Client: The target is ribonuclease VapC from Verrucomicrobiota, or possibly one domain of it: MKLCFDTSVLVAALVQAHPHHGLAFPRLKSVHDRKIAGAVTTHALAELFATLTALPLRPKISPGEARRLLNRDIGAHFEVIPLTAETYAEALDLTVRQGLASGAIYDALHLTGARSAGCDHLLTLNLKHFKALAPGDPLIMSP

The starting design is a 63-residue minibinder: MKILREYPSDDSGAGARLVEVNGKREIRLVFDLEKLEVNPSLQRLLYNFYGMSYEEYKERVEQ

This is the structural model for those sequences.
């Protein structure tokens, strides 16, 4: 079983005080314990870095700390799905076909990336938004 | 709910509270609605943390 993680699940799993940490962290731990295969898109890496360093904590998570977190907790354990020009074209076409716009493209990148890598599910906390992109697709799952 | 610590919003428009709920610590983000409405980076933070659009967040805080 291979599970793709979107940014929302990654943030919840990595931030202990996140309200949904209890739902997300066991999935991350299962990847770290090699009980399931985990995957993330290259887009998720960029979003995760941006989200972690923007959290209004004191002290803030520094860029160096975020980079180390990404290496240790994600890079060492997860398959990283490259997003090619073809994957972007598929994400754009999907977004247009569903009549969606704006930020929906970023969700489409996670979805098309997960499909391209043959993932069994895409884990997300944002079910409503992903279901708009892929109504009825069993690929989309909450953690 | 007990507020353990506050991280007040600075110029960014995003702040946080560390709270205790049912014996467990949680971070709750609080956004300045005016800044959130016009700042795409804040809207991305909101979305990736809470899974909400600006409009969904505004509706929840105005109830």
């Amino acid at each position: 079983m291979k599970l793709c993680f979107d940014t929302s699940v990654l943030v919840a799993a990595l931030v202990q005080a996140h309200p949904h940490h209890g739902l997300a962290f066991p999935r991350l731990k299962s990847v770290h314990d090699r009980k399931i295969a985990g995957a993330v898109t290259t887009h998720a890496l960029a979003e995760l870095f941006a989200t972690l360093t923007a959290l209004p904590l004191r002290p803030k998570i520094s860029p160096g700390e975020a980079r180390r977190l990404l290496n240790r907790d994600i890079g060492a354990h997860f398959e990283v799905i490259p997003l090619t020009a073809e994957t972007y074209a598929e994400a754009l076409d999907l977004t247009v076909r569903q009549g969606l716009a704006s930020g929906a493209i970023y969700d489409a990148l996670h979805l098309t990336g997960a499909r391209s890598a043959g993932c069994d599910h895409l884990l997300t906390l944002n079910l409503k938004h992903f279901k708009a992109l892929a109504p009825g697709d069993p690929l989309i799952m909450s953690p | 709910m007990k507020i353990l610590r506050e991280y007040p919003s600075d110029d960014s428009g995003a702040g946080a509270r560390l709270v205790e709920v049912n014996g467990k610590r949680e971070i709750r983000l609080v956004f300045d609605l005016e800044k959130l409405e016009v700042n795409p980076s804040l809207q991305r933070l909101l979305y990736n943390f809470y899974g909400m659009s600006y409009e969904e967040y505004k509706e929840r805080v105005e109830q």

How does it sit?

Consultant: All structures and binding effects here are predicted from computer models, not measured. On the binder's third strand, Glu26 rests against target Pro19, Ile27 pairs backbones with target Ala17, and Leu29 meets target Pro56. On its second helix, Phe49 nestles among target Val11, His18, Pro19 and Leu55, while Arg44, Tyr47 and Asn48 hydrogen-bond or pair charges with target Glu47, Asp107 and Thr51, respectively. Binder Glu56 reaches target Lys128 and His129.

Client: The first trial is p.Lys24Pro, at a third-strand residue with no lasting target contact. Is it predicted to outperform the parent, our best design so far?

Consultant: No, it underperforms in the model. Pro24 makes no steady contact either, and binder Ile27 loses touch with target Leu57. Proline lacks a backbone NH and may distort the strand.

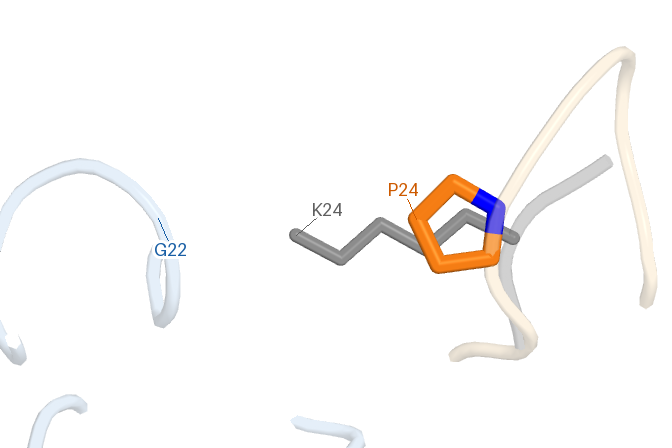
Binder p.Lys24Pro near target Gly22, with the old side chain gray, the new one orange and the target blue. Throughout, dashed lines are the polar contacts of just the one model drawn; a bond that most other predictions lack is treated as absent in the text.

Client: Binder Pro8, in a loop, only grazes target Arg58. Before I order p.Pro8Glu, is it expected to hurt binding?

Consultant: No, it is predicted to be essentially neutral. Binder Ala16 gains contact with target Pro56, but Glu8 still just grazes Arg58, so the opposite charges apparently go unused.

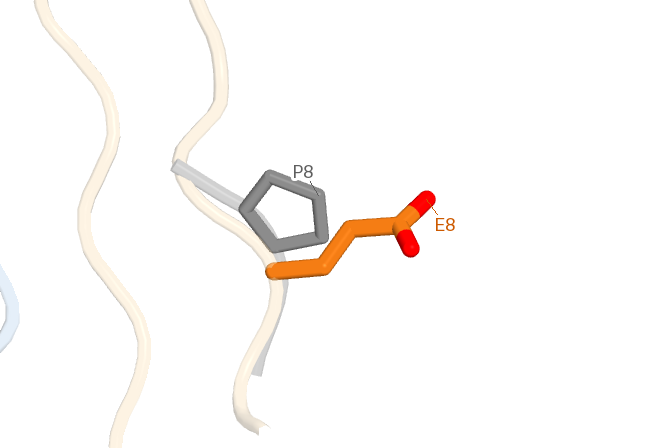
Binder p.Pro8Glu, with no target residue near enough to draw.

Client: Does p.Ala14Leu/p.Glu26Trp/p.Arg44Leu strengthen predicted binding? Ala14 touches target Pro56, Glu26 touches Pro19, and Arg44 lies against Tyr106 and forms a salt bridge with target Glu47.

Consultant: No, predicted binding gets much weaker. Leu14 and Trp26 keep the same partners, and nonpolar contacts grow around target Leu55 and Pro56. Leu44, however, lies against target Glu47 without balancing its charge. That is a plausible cost, though the substitutions aren't separated.

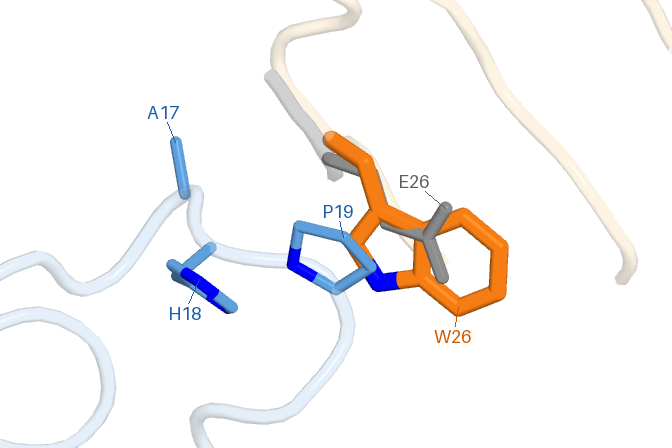
Binder p.Glu26Trp beside target Ala17, His18 and Pro19.

Client: Is p.Glu26Met, at that same contact with target Pro19, an upgrade?

Consultant: More of a sidegrade, by prediction. Methionine also rests on Pro19, suggesting that this contact doesn't need the charge.

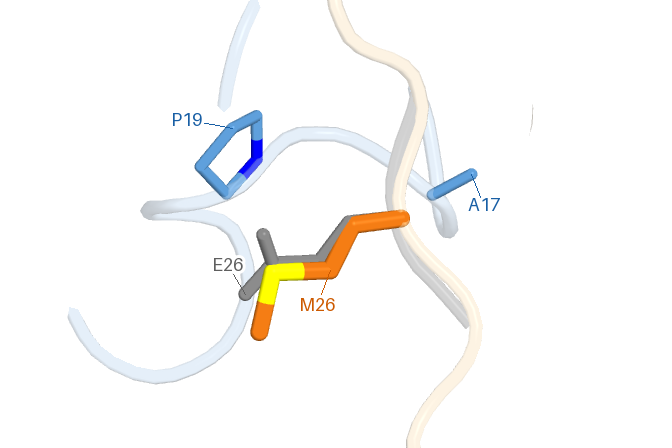
Binder p.Glu26Met beside target Ala17 and Pro19.

Client: Evaluate p.Asp10Glu/p.Glu26Ser/p.Leu29Phe. Loop residue Asp10 has no steady contact, while Glu26 and Leu29 lie on target Pro19 and Pro56.

Consultant: It probably underperforms the parent. Glu10 stays free, Ser26 loses Pro19, and Phe29 spreads across target Leu55, Pro56 and Leu57. Binder Arg44 and Asn48 gain polar contacts, but Ile27 loses target Ala17, backbone hydrogen bond included, and Leu57. The larger ring or the shorter serine may shift the strand.

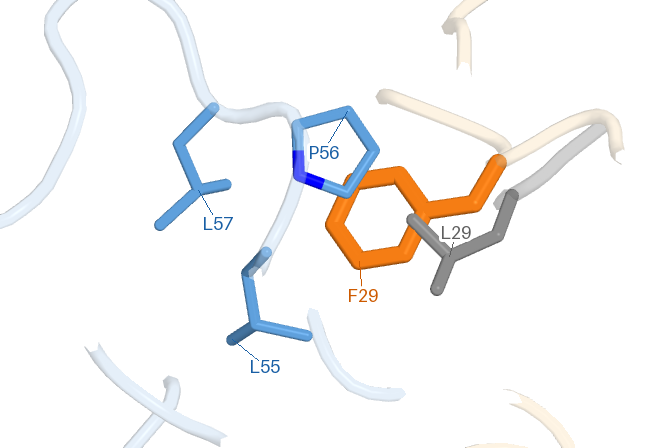
Binder p.Leu29Phe beside target Leu55, Pro56 and Leu57.

Client: Is p.Ala16Pro/p.Ile27Tyr/p.Leu29Asn a predicted gain in affinity? Ala16 brushes target Pro56, Ile27 contacts Ala17 and Leu57, and Leu29 sits on Pro56.

Consultant: No, predicted affinity falls sharply, and the model finds no reliable placement for the binder. A proline within a strand, a bulkier residue at 27 or a polar one facing Pro56 could each be responsible.

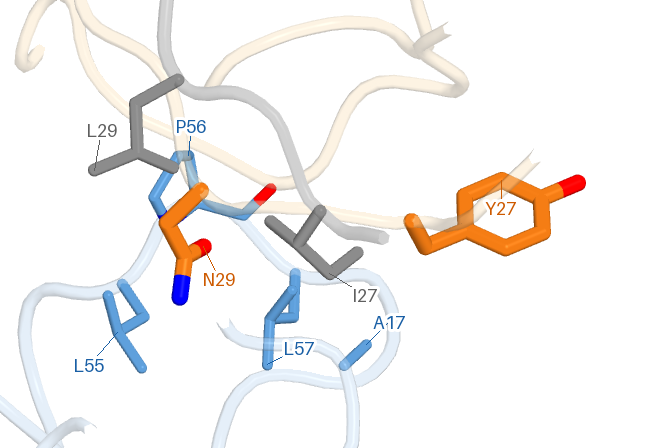
Binder p.Ile27Tyr/p.Leu29Asn overlaid on the parent's pose, near target Ala17, Leu55, Pro56 and Leu57.

Client: Leu45, on the binder's second helix, touches target Ala54. Is it fair to expect p.Leu45Met to outperform the parent?

Consultant: No, predicted performance is on par. Methionine keeps Ala54 and also reaches target Leu55, so either hydrophobic side chain seems adequate.

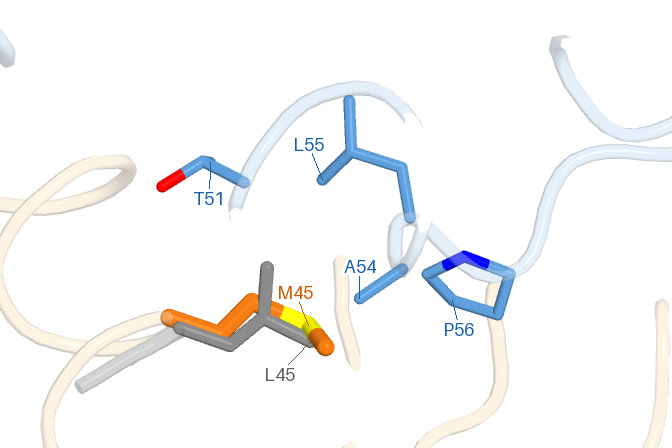
Binder p.Leu45Met near target Thr51, Ala54, Leu55 and Pro56.

Client: Gly15, on the binder's second strand, skims target Pro56. Would p.Gly15Gln hurt binding?

Consultant: No, it is predicted to help, and this becomes the parent. Gln15 itself still only skims Pro56, but neighboring Ala16 now settles against it. Replacing a flexible glycine may steady the strand.

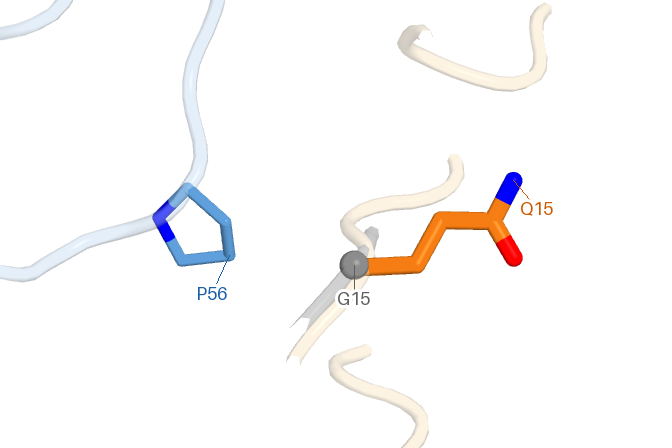
Binder p.Gly15Gln near target Pro56.

Client: Does p.Ile27Leu/p.Tyr47Glu/p.Ser53Asp strengthen predicted binding? Ile27 contacts target Ala17 and Leu57. Tyr47 hydrogen-bonds to Asp107 and Asn126 and leans on His129, which loop residue Ser53 scarcely reaches.

Consultant: Yes, predicted binding strengthens, and all these substitutions pass into the new parent. Leu27 preserves the strand contacts. Asp53 forms a salt bridge with target Lys128 and a hydrogen bond with His129, taking both over from binder Glu56. Binder Glu47 keeps His129 but sits near the like charge of target Asp107. Elsewhere, binder Arg5 bonds to the backbone of target Arg58, and Ala14 leaves Pro56. Asp53 is a plausible contributor, but it isn't isolated.

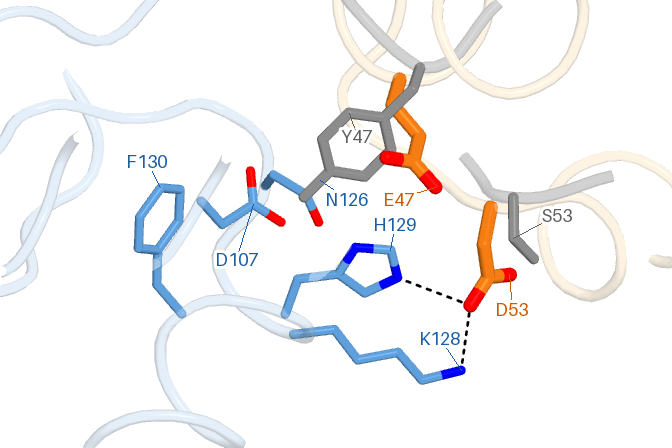
Binder p.Tyr47Glu/p.Ser53Asp near target Asp107, Asn126, Lys128 and His129.

Client: Is p.Leu29Ala/p.Asn48Phe/p.Asp53Asn an upgrade? Leu29 covers target Pro56, Asn48 touches Thr7 and hydrogen-bonds to Thr51, and Asp53 engages Lys128 and His129.

Consultant: No, a large predicted downgrade, with no trustworthy bound arrangement. It shrinks a hydrophobic contact, puts a ring where a small amide bonded, and removes a charge. Any of these could matter.

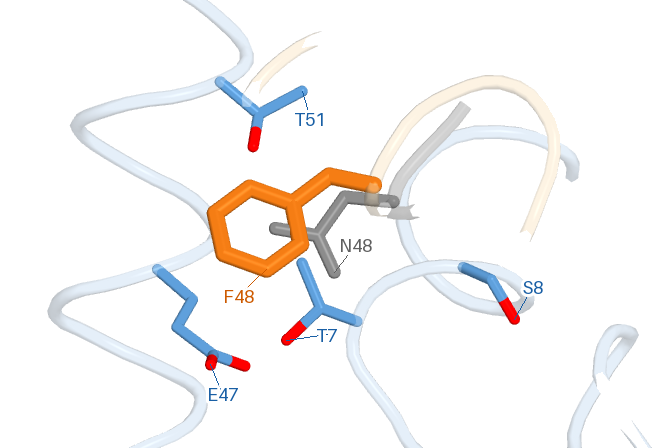
Binder p.Asn48Phe near target Thr7, Ser8, Glu47 and Thr51.

Client: How does p.Gln15Ala/p.Arg25Lys/p.Arg60Met compare? Gln15 and Arg25 lie just within reach of target Pro56 and Ala17, respectively, and Arg60, on the third helix, has no steady contact.

Consultant: It probably matches the parent, with the replacements just as peripheral. Alanine's apparent adequacy at 15 fits the idea that the earlier gain comes from replacing glycine.

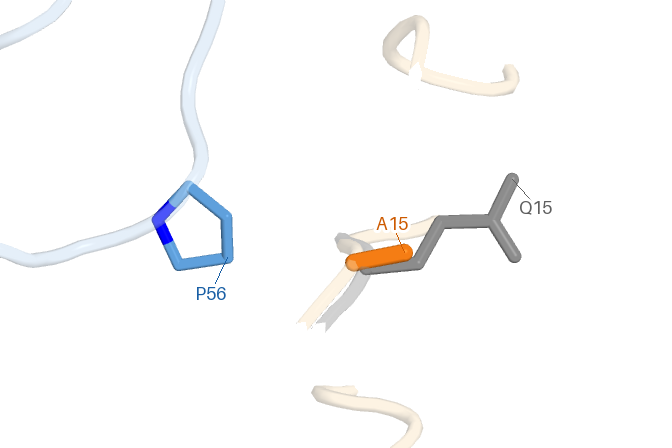
Binder p.Gln15Ala near target Pro56.

Client: Binder Arg17, on the second strand, has no lasting target contact. Is p.Arg17Ile predicted to raise affinity?

Consultant: No, predicted affinity is about unchanged. Isoleucine suits strands, but it finds no target partner here either.

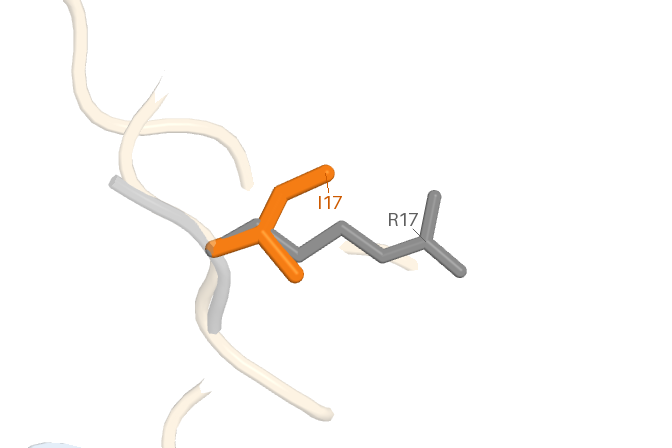
Binder p.Arg17Ile, with no target residue within drawing range.

Client: Leu29 meets target Pro56, Asp53 bonds with Lys128 and His129, and Glu56 rests against Lys128. Should I expect p.Leu29Ile/p.Asp53Arg/p.Glu56Trp to outperform the parent?

Consultant: No, it underperforms by a wide margin in the model. Ile29 keeps Pro56, but Arg53 only leans on His129, and Trp56 hardly reaches Lys128. Added contacts from binder Ala14 and Met52 don't compensate. Removing both acids near that lysine while adding a positive charge is a likely cause, though Ile29 may contribute.

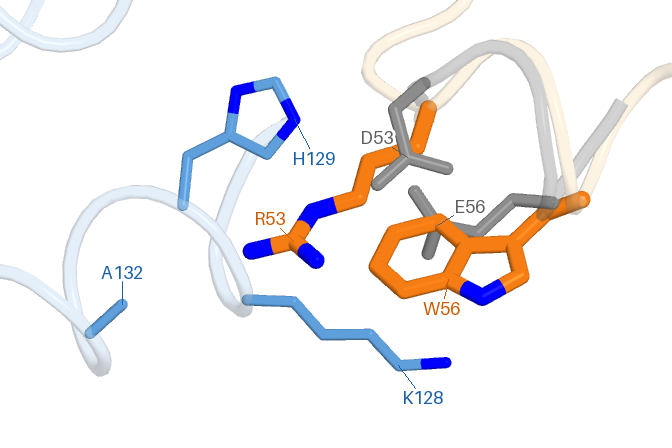
Binder p.Asp53Arg/p.Glu56Trp near target Lys128, His129 and Ala132.

Client: Would p.Leu29Ser/p.Phe49Trp/p.Gly51Pro hurt binding? Leu29 lies on target Pro56, and loop residue Gly51 brushes Leu125 and Asn126. Phe49 sits among Val11, His18, Pro19 and Leu55, its backbone bonded to His18.

Consultant: Yes, predicted binding suffers badly, and no dependable pose emerges. Serine gives up hydrophobic surface, tryptophan may overfill the pocket, and proline may strain the turn after the helix. Their effects can't be separated.

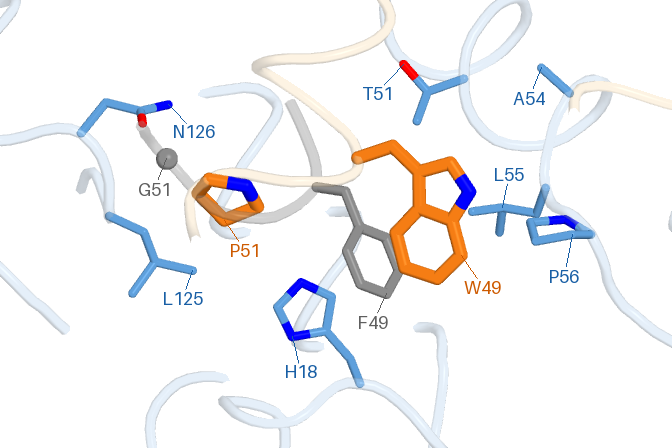
Binder p.Phe49Trp/p.Gly51Pro near target His18, Leu55, Leu125 and Asn126.

Client: Arg25, on the third strand, grazes target Ala17. Does p.Arg25Lys alone strengthen predicted binding?

Consultant: No, it stays about the same in the model. Lysine retains both the charge and the marginal contact, so little seems to change.

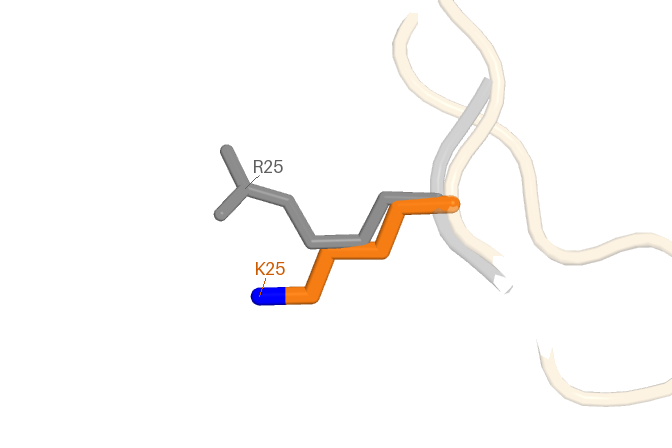
Binder p.Arg25Lys, with no target residue close enough to show.

Client: In this parent, Arg44 forms salt bridges with target Glu47 and Asp107 and lies against Tyr106. Is p.Arg44Lys an upgrade?

Consultant: It is a predicted sidegrade. Lysine keeps target Glu47 and Tyr106 but drops Asp107, and binder Phe49 loses target Val11. A positive charge beside the target's Glu47 may be what counts.

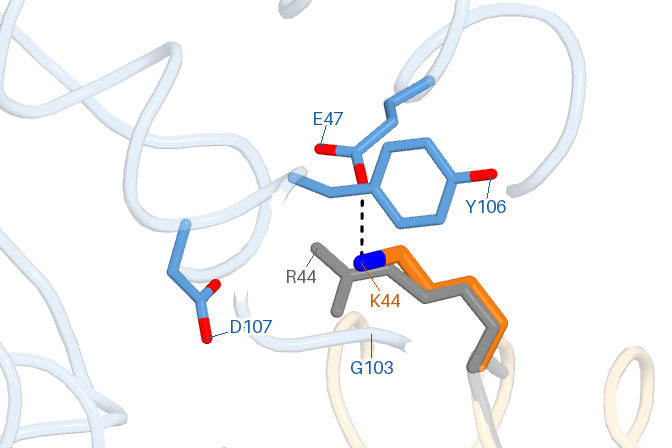
Binder p.Arg44Lys near target Glu47, Gly103, Tyr106 and Asp107.

Client: Evaluate the reversion p.Glu47Tyr. Binder Glu47 touches target His129 and sits near the like-charged Asp107.

Consultant: It probably matches the parent. Tyrosine hydrogen-bonds to Asp107 and touches Asn126 and His129, while binder Asp53 loses its salt bridge to Lys128. These changes may cancel. The earlier gain therefore seems to owe more to Leu27, Asp53 or both than to glutamate here.

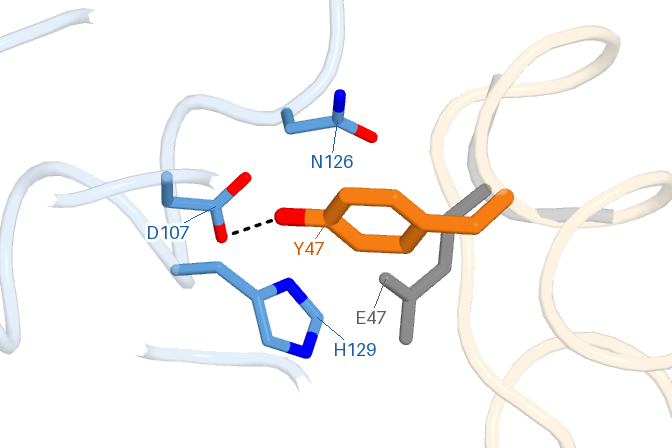
Binder p.Glu47Tyr near target Asp107, Asn126 and His129.

Client: Which design comes out best?

Consultant: The one carrying p.Gly15Gln/p.Ile27Leu/p.Tyr47Glu/p.Ser53Asp, which has a confidently modelled interface and is predicted to bind better than the start: MKILREYPSDDSGAQARLVEVNGKRELRLVFDLEKLEVNPSLQRLLENFYGMDYEEYKERVEQ

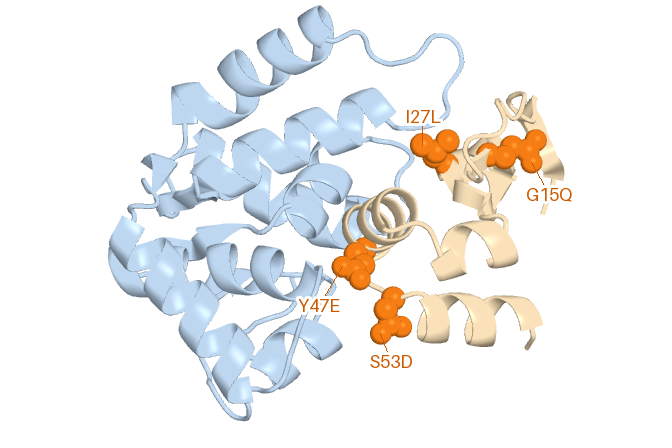
The final complex, with the target pale blue, the binder pale orange and side chains that differ from the start as orange spheres.

Client: What does this target want from a binder?

Consultant: The predictions favor hydrophobic strand residues against target Pro56 and Leu57, with leucine at binder 29 and leucine or isoleucine at 27, whose backbone pairs with target Ala17. They favor glutamine or alanine over glycine at 15. On the helix, they support arginine or lysine at 44 facing target Glu47, Asn48 bonding to target Thr51, and Phe49 in the pocket by target His18 and Leu55. Near target Lys128 and His129, they favor acidic side chains, as in binder Asp53 and Glu56. Binder positions 8, 17, 25, 26, 45 and 47 tolerate some variation.

They argue against proline in the strands, larger rings at 48 or 49, and removing the charges that complement the target. Every replacement of binder Leu29 also fares worse, but always alongside other substitutions. Apart from proline at 24, these warnings all rest on combined changes, so the blame on any one residue remains an inference.